# Design review: a minibinder for a TfoX C-terminal domain

The site on this target, a TfoX C-terminal domain-containing protein from Hyphomicrobiales, posed a mixed chemical problem. Flexible, positively charged side chains lay among exposed hydrophobic groups and stretches of polar backbone. A binder had to cover the greasy surface while finding partners for any polar groups it took out of water. All structures and binding effects described here were inferred by computation, and none was observed experimentally.

Target sequence: MKRLEWCILSKSISQLRNLGPKTEYMLSEVDVCSEDDLRELGSVQAYQRLKFRFGRGVSILALYAMEACLRDCDWRDLSAEDKKELKARVAQAD

Starting minibinder, 90 residues: NNKKFFDKIEKEKDFKEQKNLMLDFLDKAGSKKDVAEFAEFLAEKGDKFYKLHDASLNELKYIIELSKKGSLEKVKEKFKEFIEDLFDEQ

Here is the predicted structure of the unmutated complex.
Amino acid sequence: MKRLEWCILSKSISQLRNLGPKTEYMLSEVDVCSEDDLRELGSVQAYQRLKFRFGRGVSILALYAMEACLRDCDWRDLSAEDKKELKARVAQAD
Amino acid sequence: NNKKFFDKIEKEKDFKEQKNLMLDFLDKAGSKKDVAEFAEFLAEKGDKFYKLHDASLNELKYIIELSKKGSLEKVKEKFKEFIEDLFDEQ
Repeated sequence: MKRLEWCILSKSISQLRNLGPKTEYMLSEVDVCSEDDLRELGSVQAYQRLKFRFGRGVSILALYAMEACLRDCDWRDLSAEDKKELKARVAQAD
Repeated sequence: NNKKFFDKIEKEKDFKEQKNLMLDFLDKAGSKKDVAEFAEFLAEKGDKFYKLHDASLNELKYIIELSKKGSLEKVKEKFKEFIEDLFDEQ
């Protein structure tokens, strides 16, 4: 009951800011199915899974959208410095 | 007309050449109508040659809106930034 009640209260990926059904589908293919899953994993690791699974079909814009979602801001509000730091974190996560 | 160019972009399998074709179209575009048509093409057909995510679609919609109000040069600049990010695999 507690586990089911928790799952019901957790937002689906498509309901999150900056994200939608295409991102939800892609993330589900790499075992990221809820807001809680995405917050636990983080944008950098989620992006790395997507890049590994889908290759050319995943651009850096996916990283920015997921990070902005976690920050509760519009992805277009990420600064050049924010983007540079995110890309550096992606490079180190290899 | 733009259809021939869009078909060429859609068929291109080499990632770097596809990006170059898109940038070349934007450099040669003479009107905001041409730029808006390109953004609509990408929003409609993009899944056939790469996977778009929802932020990409929202940015294309923003570029279409910008084409109605902004200068051709500002629209092209914003669109070129989008293409650079779209093909950035870092």

Round 1. F49E+L57S+D88L was applied to the starting design, which served as the current lead. Binder loop residue F49 had no stable contact, L57 in helix 4 grazed target K22, and D88 in the tail made a backbone hydrogen bond and packing contact with target I60 and a salt bridge with target K87. The variant underperformed in silico, and no reliable complex was modelled. Losing the salt bridge may have contributed, although the mutations were not separated.

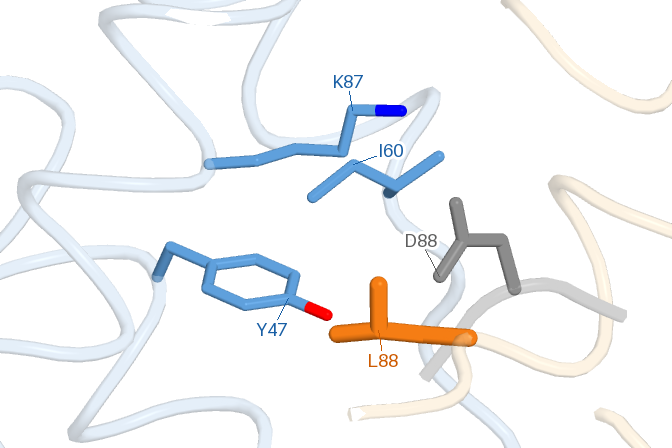
D88L near target Y47, I60 and K87, with the old side chain in gray, the new one in orange and target residues in blue. In every panel, a dashed line is a polar contact in that particular model; the text goes by what most predictions agree on, which may be fewer bonds.

Round 2. F15A+Q18F+D85S changed binder helices 2 and 5. F15 had rested against target R56, Q18 had no lasting partner, and D85 lay against target I60 and L61. Computed binding went down. The variant could not be placed with confidence, perhaps because two packing side chains had been shortened at once.

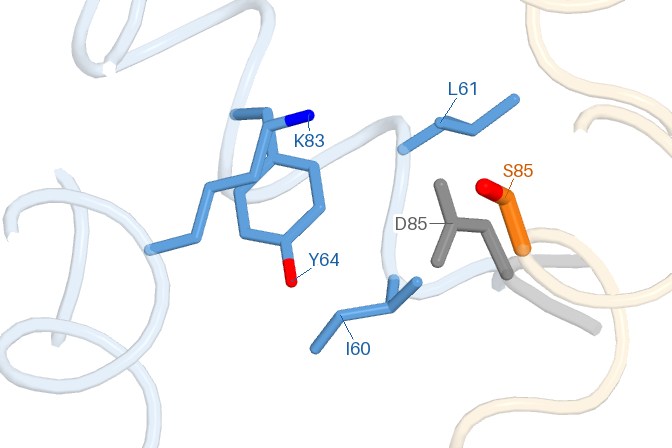
D85S beside target I60, L61, Y64 and K83.

Round 3. L57M exchanged the binder leucine that grazed target K22 for a more flexible hydrophobic residue. The mutation was predicted to be harmless but brought no gain, and it was not kept. The methionine made no persistent contact, suggesting that the leucine's light touch mattered little at this stage.

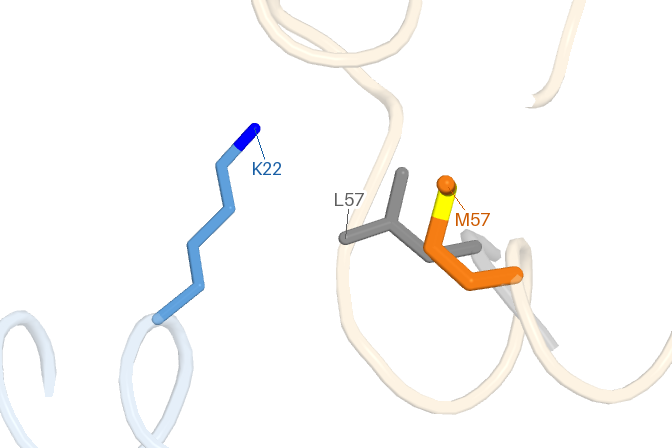
L57M with target K22.

Round 4. L52K put a positive charge in the binder loop before helix 4, where leucine had brushed target K22. It underperformed the current lead in silico. With no trustworthy pose to inspect, repulsion between the two lysines and poorer packing of the loop both remained possible causes.

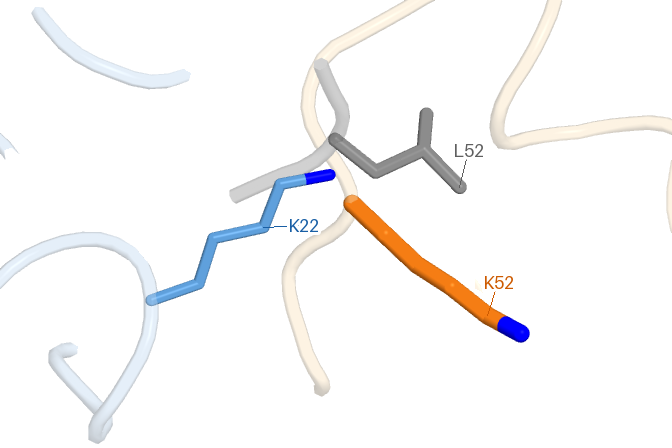
L52K with target K22.

Round 5. D54S shortened and neutralized a residue at the start of binder helix 4. The aspartate had sat against target L19 and G20, hydrogen bonding to the backbone of target G20 and T23 and to the T23 side chain. The mutation was predicted to be harmful, and the binding mode became uncertain. A carboxylate suits the free backbone NH groups where a target helix begins, and serine probably could not stand in for it.

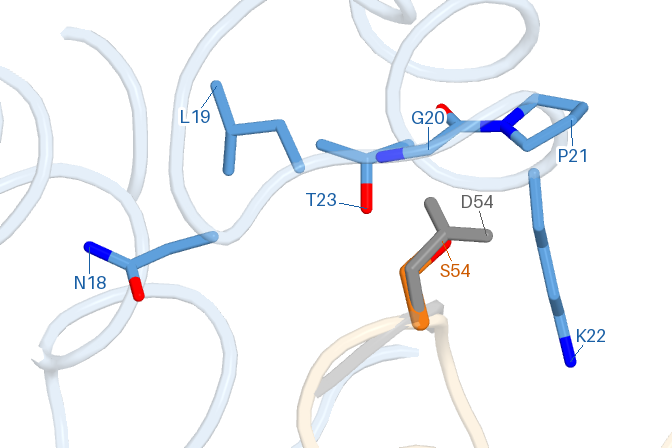
D54S beside the target segment from N18 to T23.

Round 6. Q18E+S56M+Q90L altered three separate parts of the binder. Q18 had no regular contact, S56 in helix 4 skimmed target S59 and L61, and the terminal Q90 leaned on target K87. Computed binding fell, and no dependable pose emerged. Methionine may have crowded the interface, but the other mutations could also have been responsible.

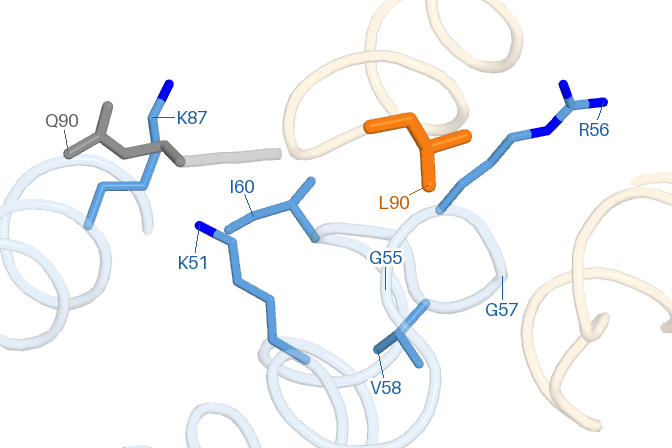
Q90L, with the variant laid onto the earlier design's pose, near target K51, R56, I60 and K87.

Round 7. H53Y+E59V+L86A replaced a binder loop histidine that hydrogen bonded to target S59 and the A62 backbone and packed against target L61 and A62. Binder E59 had lain on target W75, while L86 only brushed target S59 and L61. Computed binding stayed about level, so the current lead was retained. Y53 lay against target K22, V59 still met target W75, and the A86 backbone hydrogen bonded to target S59. Binder D54 and Y62 gained contacts with target K22 and R76, respectively, so gains may have offset losses.

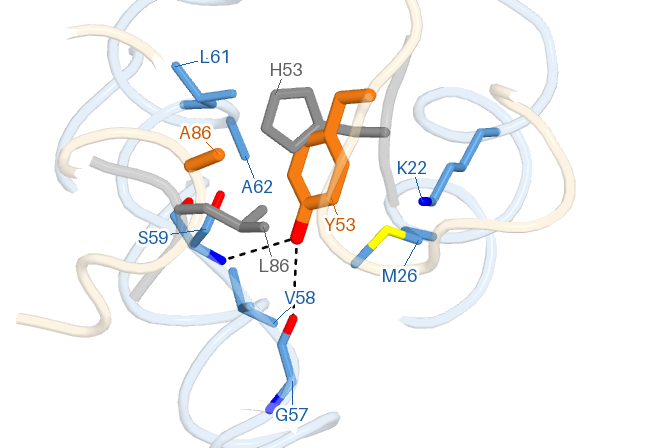
H53Y+L86A with target K22, M26, S59, L61 and A62.

Round 8. Y50P+K51Q+E59Q changed binder helix 4 and the loop before it. Y50 had grazed target R56 and G57, K51 had packed against target F54 and G57, and E59 against target W75. The variant outperformed the starting design in silico and became the current lead. P50 and Q51 touched the target only lightly, and Q59 stayed on target W75, joined by binder Y62. Binder A55 shifted from target W75 to L61, and target K22 lost its salt bridge to binder D47 but met binder H53. A stiffer loop or less positive charge near target R56 might have explained the gain.

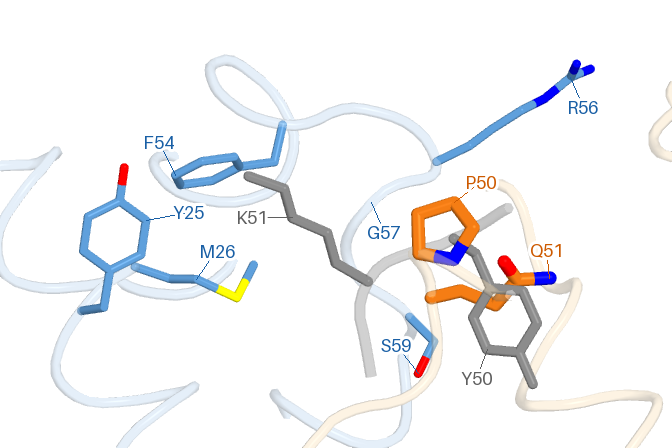
Y50P+K51Q near target F54, R56, G57 and S59.

Round 9. D54Q put a longer, neutral amide in place of the binder aspartate, which now hydrogen bonded to the backbone of target G20, K22 and T23. Computed binding dropped sharply, leaving no credible pose. Together with the serine result, this suggested that the site needed aspartate's charge, its particular reach, or both.

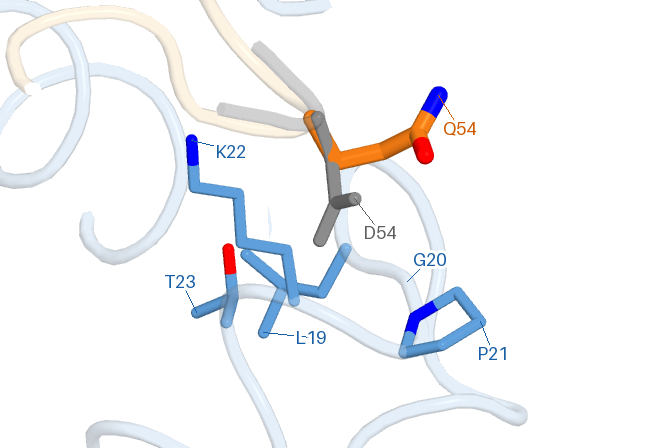
D54Q beside target L19, G20, P21, K22 and T23.

Round 10. F15Q removed the aromatic ring in binder helix 2 that rested on target R56. It was predicted to be very harmful, and the complex could not be modelled reliably. The ring probably offered arginine a broad packing surface, and it may also have supported the binder's fold. Either role fitted the earlier decline of the variant containing F15A.

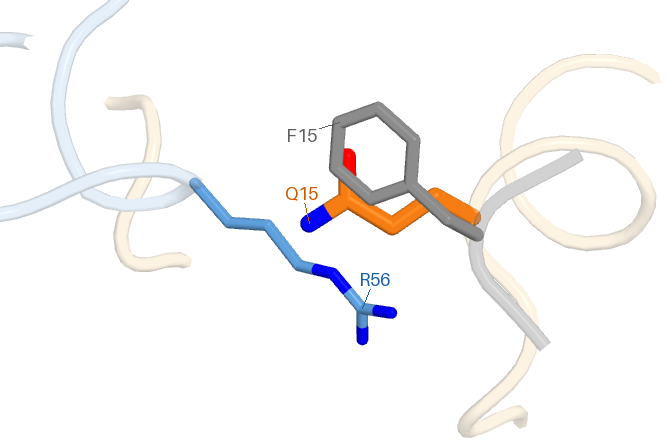
F15Q with target R56.

Round 11. F79M+F87N+D88L changed two phenylalanines in binder helix 5, neither in regular contact with the target, and the aspartate that touched target I60 and paired with target K87. The variant underperformed badly in silico and gave no reliable pose. Both variants containing D88L had now lost ground, but removing the phenylalanines could also have weakened the binder's core.

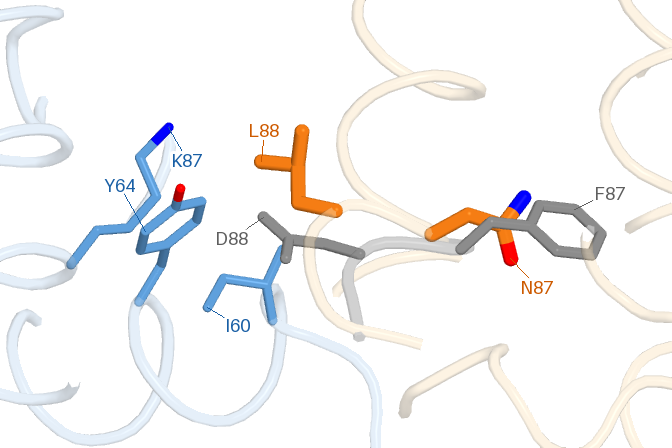
F87N+D88L near target I60, Y64 and K87.

Round 12. S56G removed the small side chain in binder helix 4 that skimmed target S59 and L61. Computed binding rose substantially, and this design became the current lead. Glycine itself only grazed target L61, but binder P50 settled on target G57, and binder Q51 gained packing and a backbone hydrogen bond with target S59. Some contacts with target K22, L61 and W75 were lost. The freed space probably let the neighbouring loop seat better.

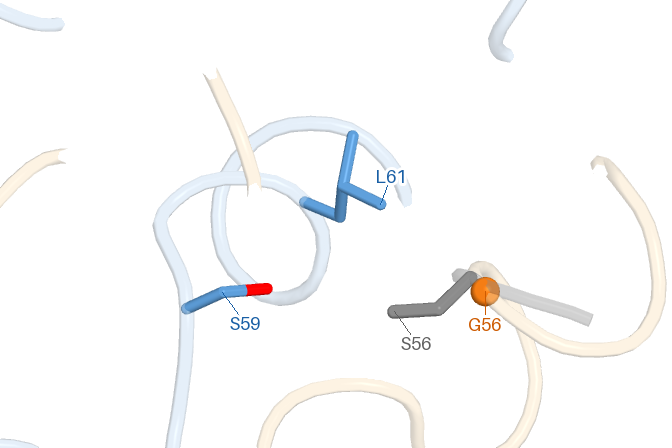
S56G beside target S59 and L61.

Round 13. L72F enlarged a residue in binder helix 5 that had no sustained target contact. The change was predicted to be neutral and was not carried forward. Phenylalanine also stayed off the interface, which likely explained the result, although binder A55 regained contact with target L61.

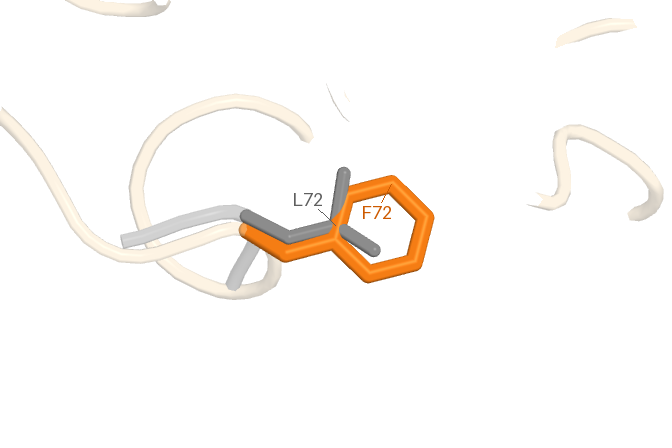
L72F, with no target residue close enough to be drawn.

Round 14. G46E+H53G+N58D added two acids and removed a ring. G46 in binder helix 3 had no stable partner, H53 hydrogen bonded to target S59 and packed among target K22, M26, V58, L61 and A62, and N58 in helix 4 hydrogen bonded to target W75 and R76. The combination was predicted to be helpful and became the current lead. E46 formed a salt bridge with target K22, and D58 formed another with target R76 while keeping the W75 hydrogen bond. G53 merely brushed target K22. The new charge pairs plausibly outweighed the lost histidine contacts, though no mutation was tested alone.

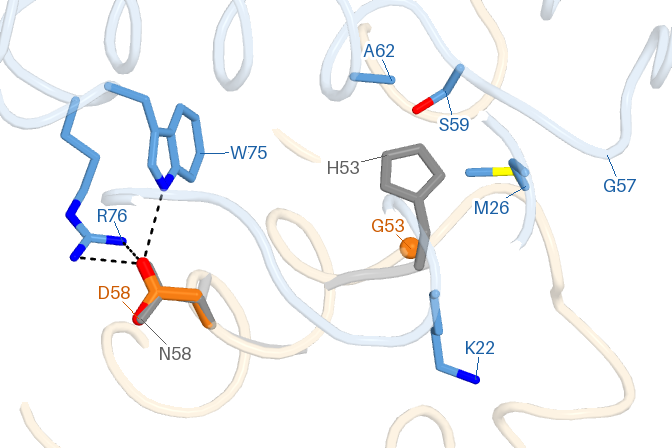
H53G+N58D with target K22, M26, S59, W75 and R76.

Round 15. E46D+G56I+Q59D altered the binder glutamate paired with target K22, the glycine beside target L61, and the glutamine that lay on target W75 and hydrogen bonded to target R76. Computed binding went down steeply. D46 kept the salt bridge, I56 found no steady partner, and D59 kept the packing but not the hydrogen bond. Binder A55, L57 and D58 lost contacts with target L61, K22 and W75, respectively. Bulky isoleucine may have displaced helix 4, although the other mutations could have contributed.

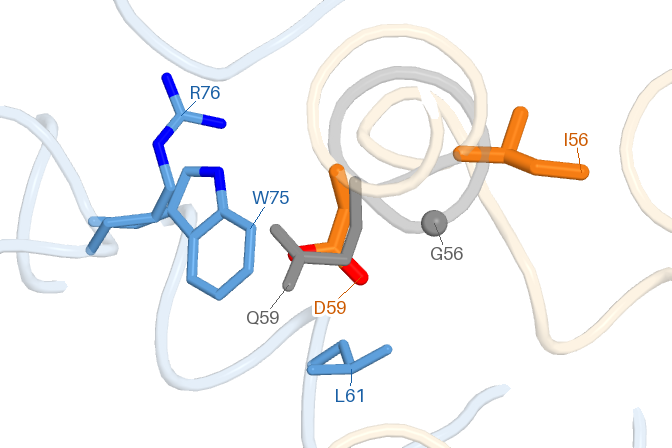
G56I+Q59D near target L61, W75 and R76.

Round 16. F6Y+F41Y+Q51P changed two phenylalanines off the interface, in binder helices 1 and 3, and the loop glutamine that packed against target V58 and hydrogen bonded through its backbone to target S59. The variant underperformed the current lead by a wide margin in silico. Neither tyrosine engaged the target, and P51 gave up both of the glutamine's contacts, taking binder P50's place on target G57. Proline lacks a backbone NH and may have reshaped the loop, while the added hydroxyls could have disturbed the core.

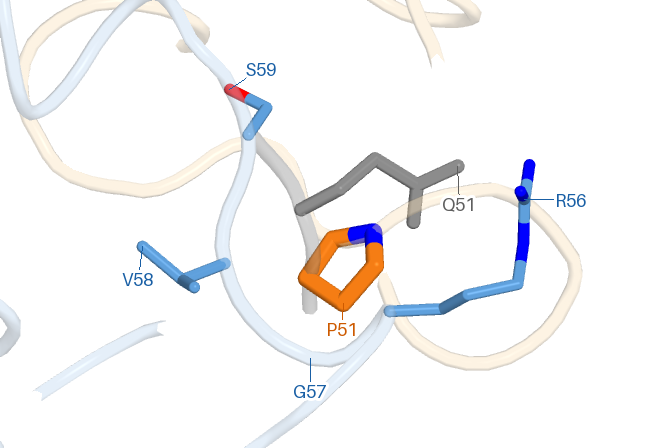
Q51P beside target R56, G57, V58 and S59.

The best design came from round 14 and carried G46E+Y50P+K51Q+H53G+S56G+N58D+E59Q. It far outperformed the starting design in silico, and its interface was predicted with confidence.

Final sequence: NNKKFFDKIEKEKDFKEQKNLMLDFLDKAGSKKDVAEFAEFLAEKEDKFPQLGDAGLDQLKYIIELSKKGSLEKVKEKFKEFIEDLFDEQ

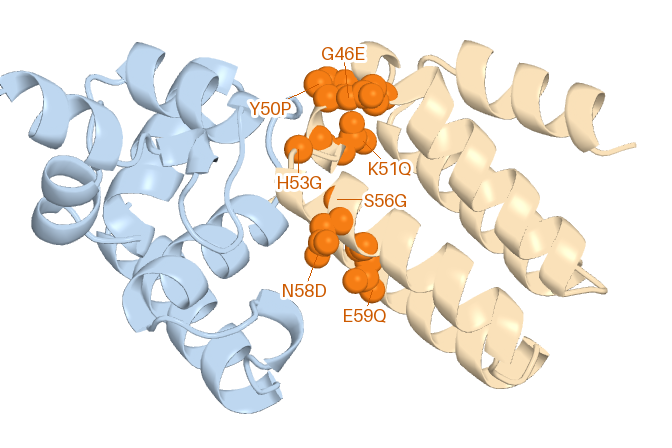
The whole final complex, with the target in pale blue, the binder in pale orange and side chains that differ from the start as orange spheres.

The predictions most clearly favored three binder features, each tested by single mutations: aspartate at 54 to meet the backbone of target G20, K22 and T23, phenylalanine at 15 against target R56, and glycine at 56 to leave room near target L61. With less certainty, they favored acids at binder positions 46, 58 and 88, opposite target K22, R76 and K87, and a P50 and Q51 loop lying along target G57 to S59. In the final model, binder A55, Q59, F82 and D85 covered the hydrophobic surface of target I60, L61 and W75. The predictions argued against replacing binder D54 or F15 and against lysine at 52. On the weaker evidence of combined mutations, they also discouraged bulk at 56, proline at 51 and leucine at 88.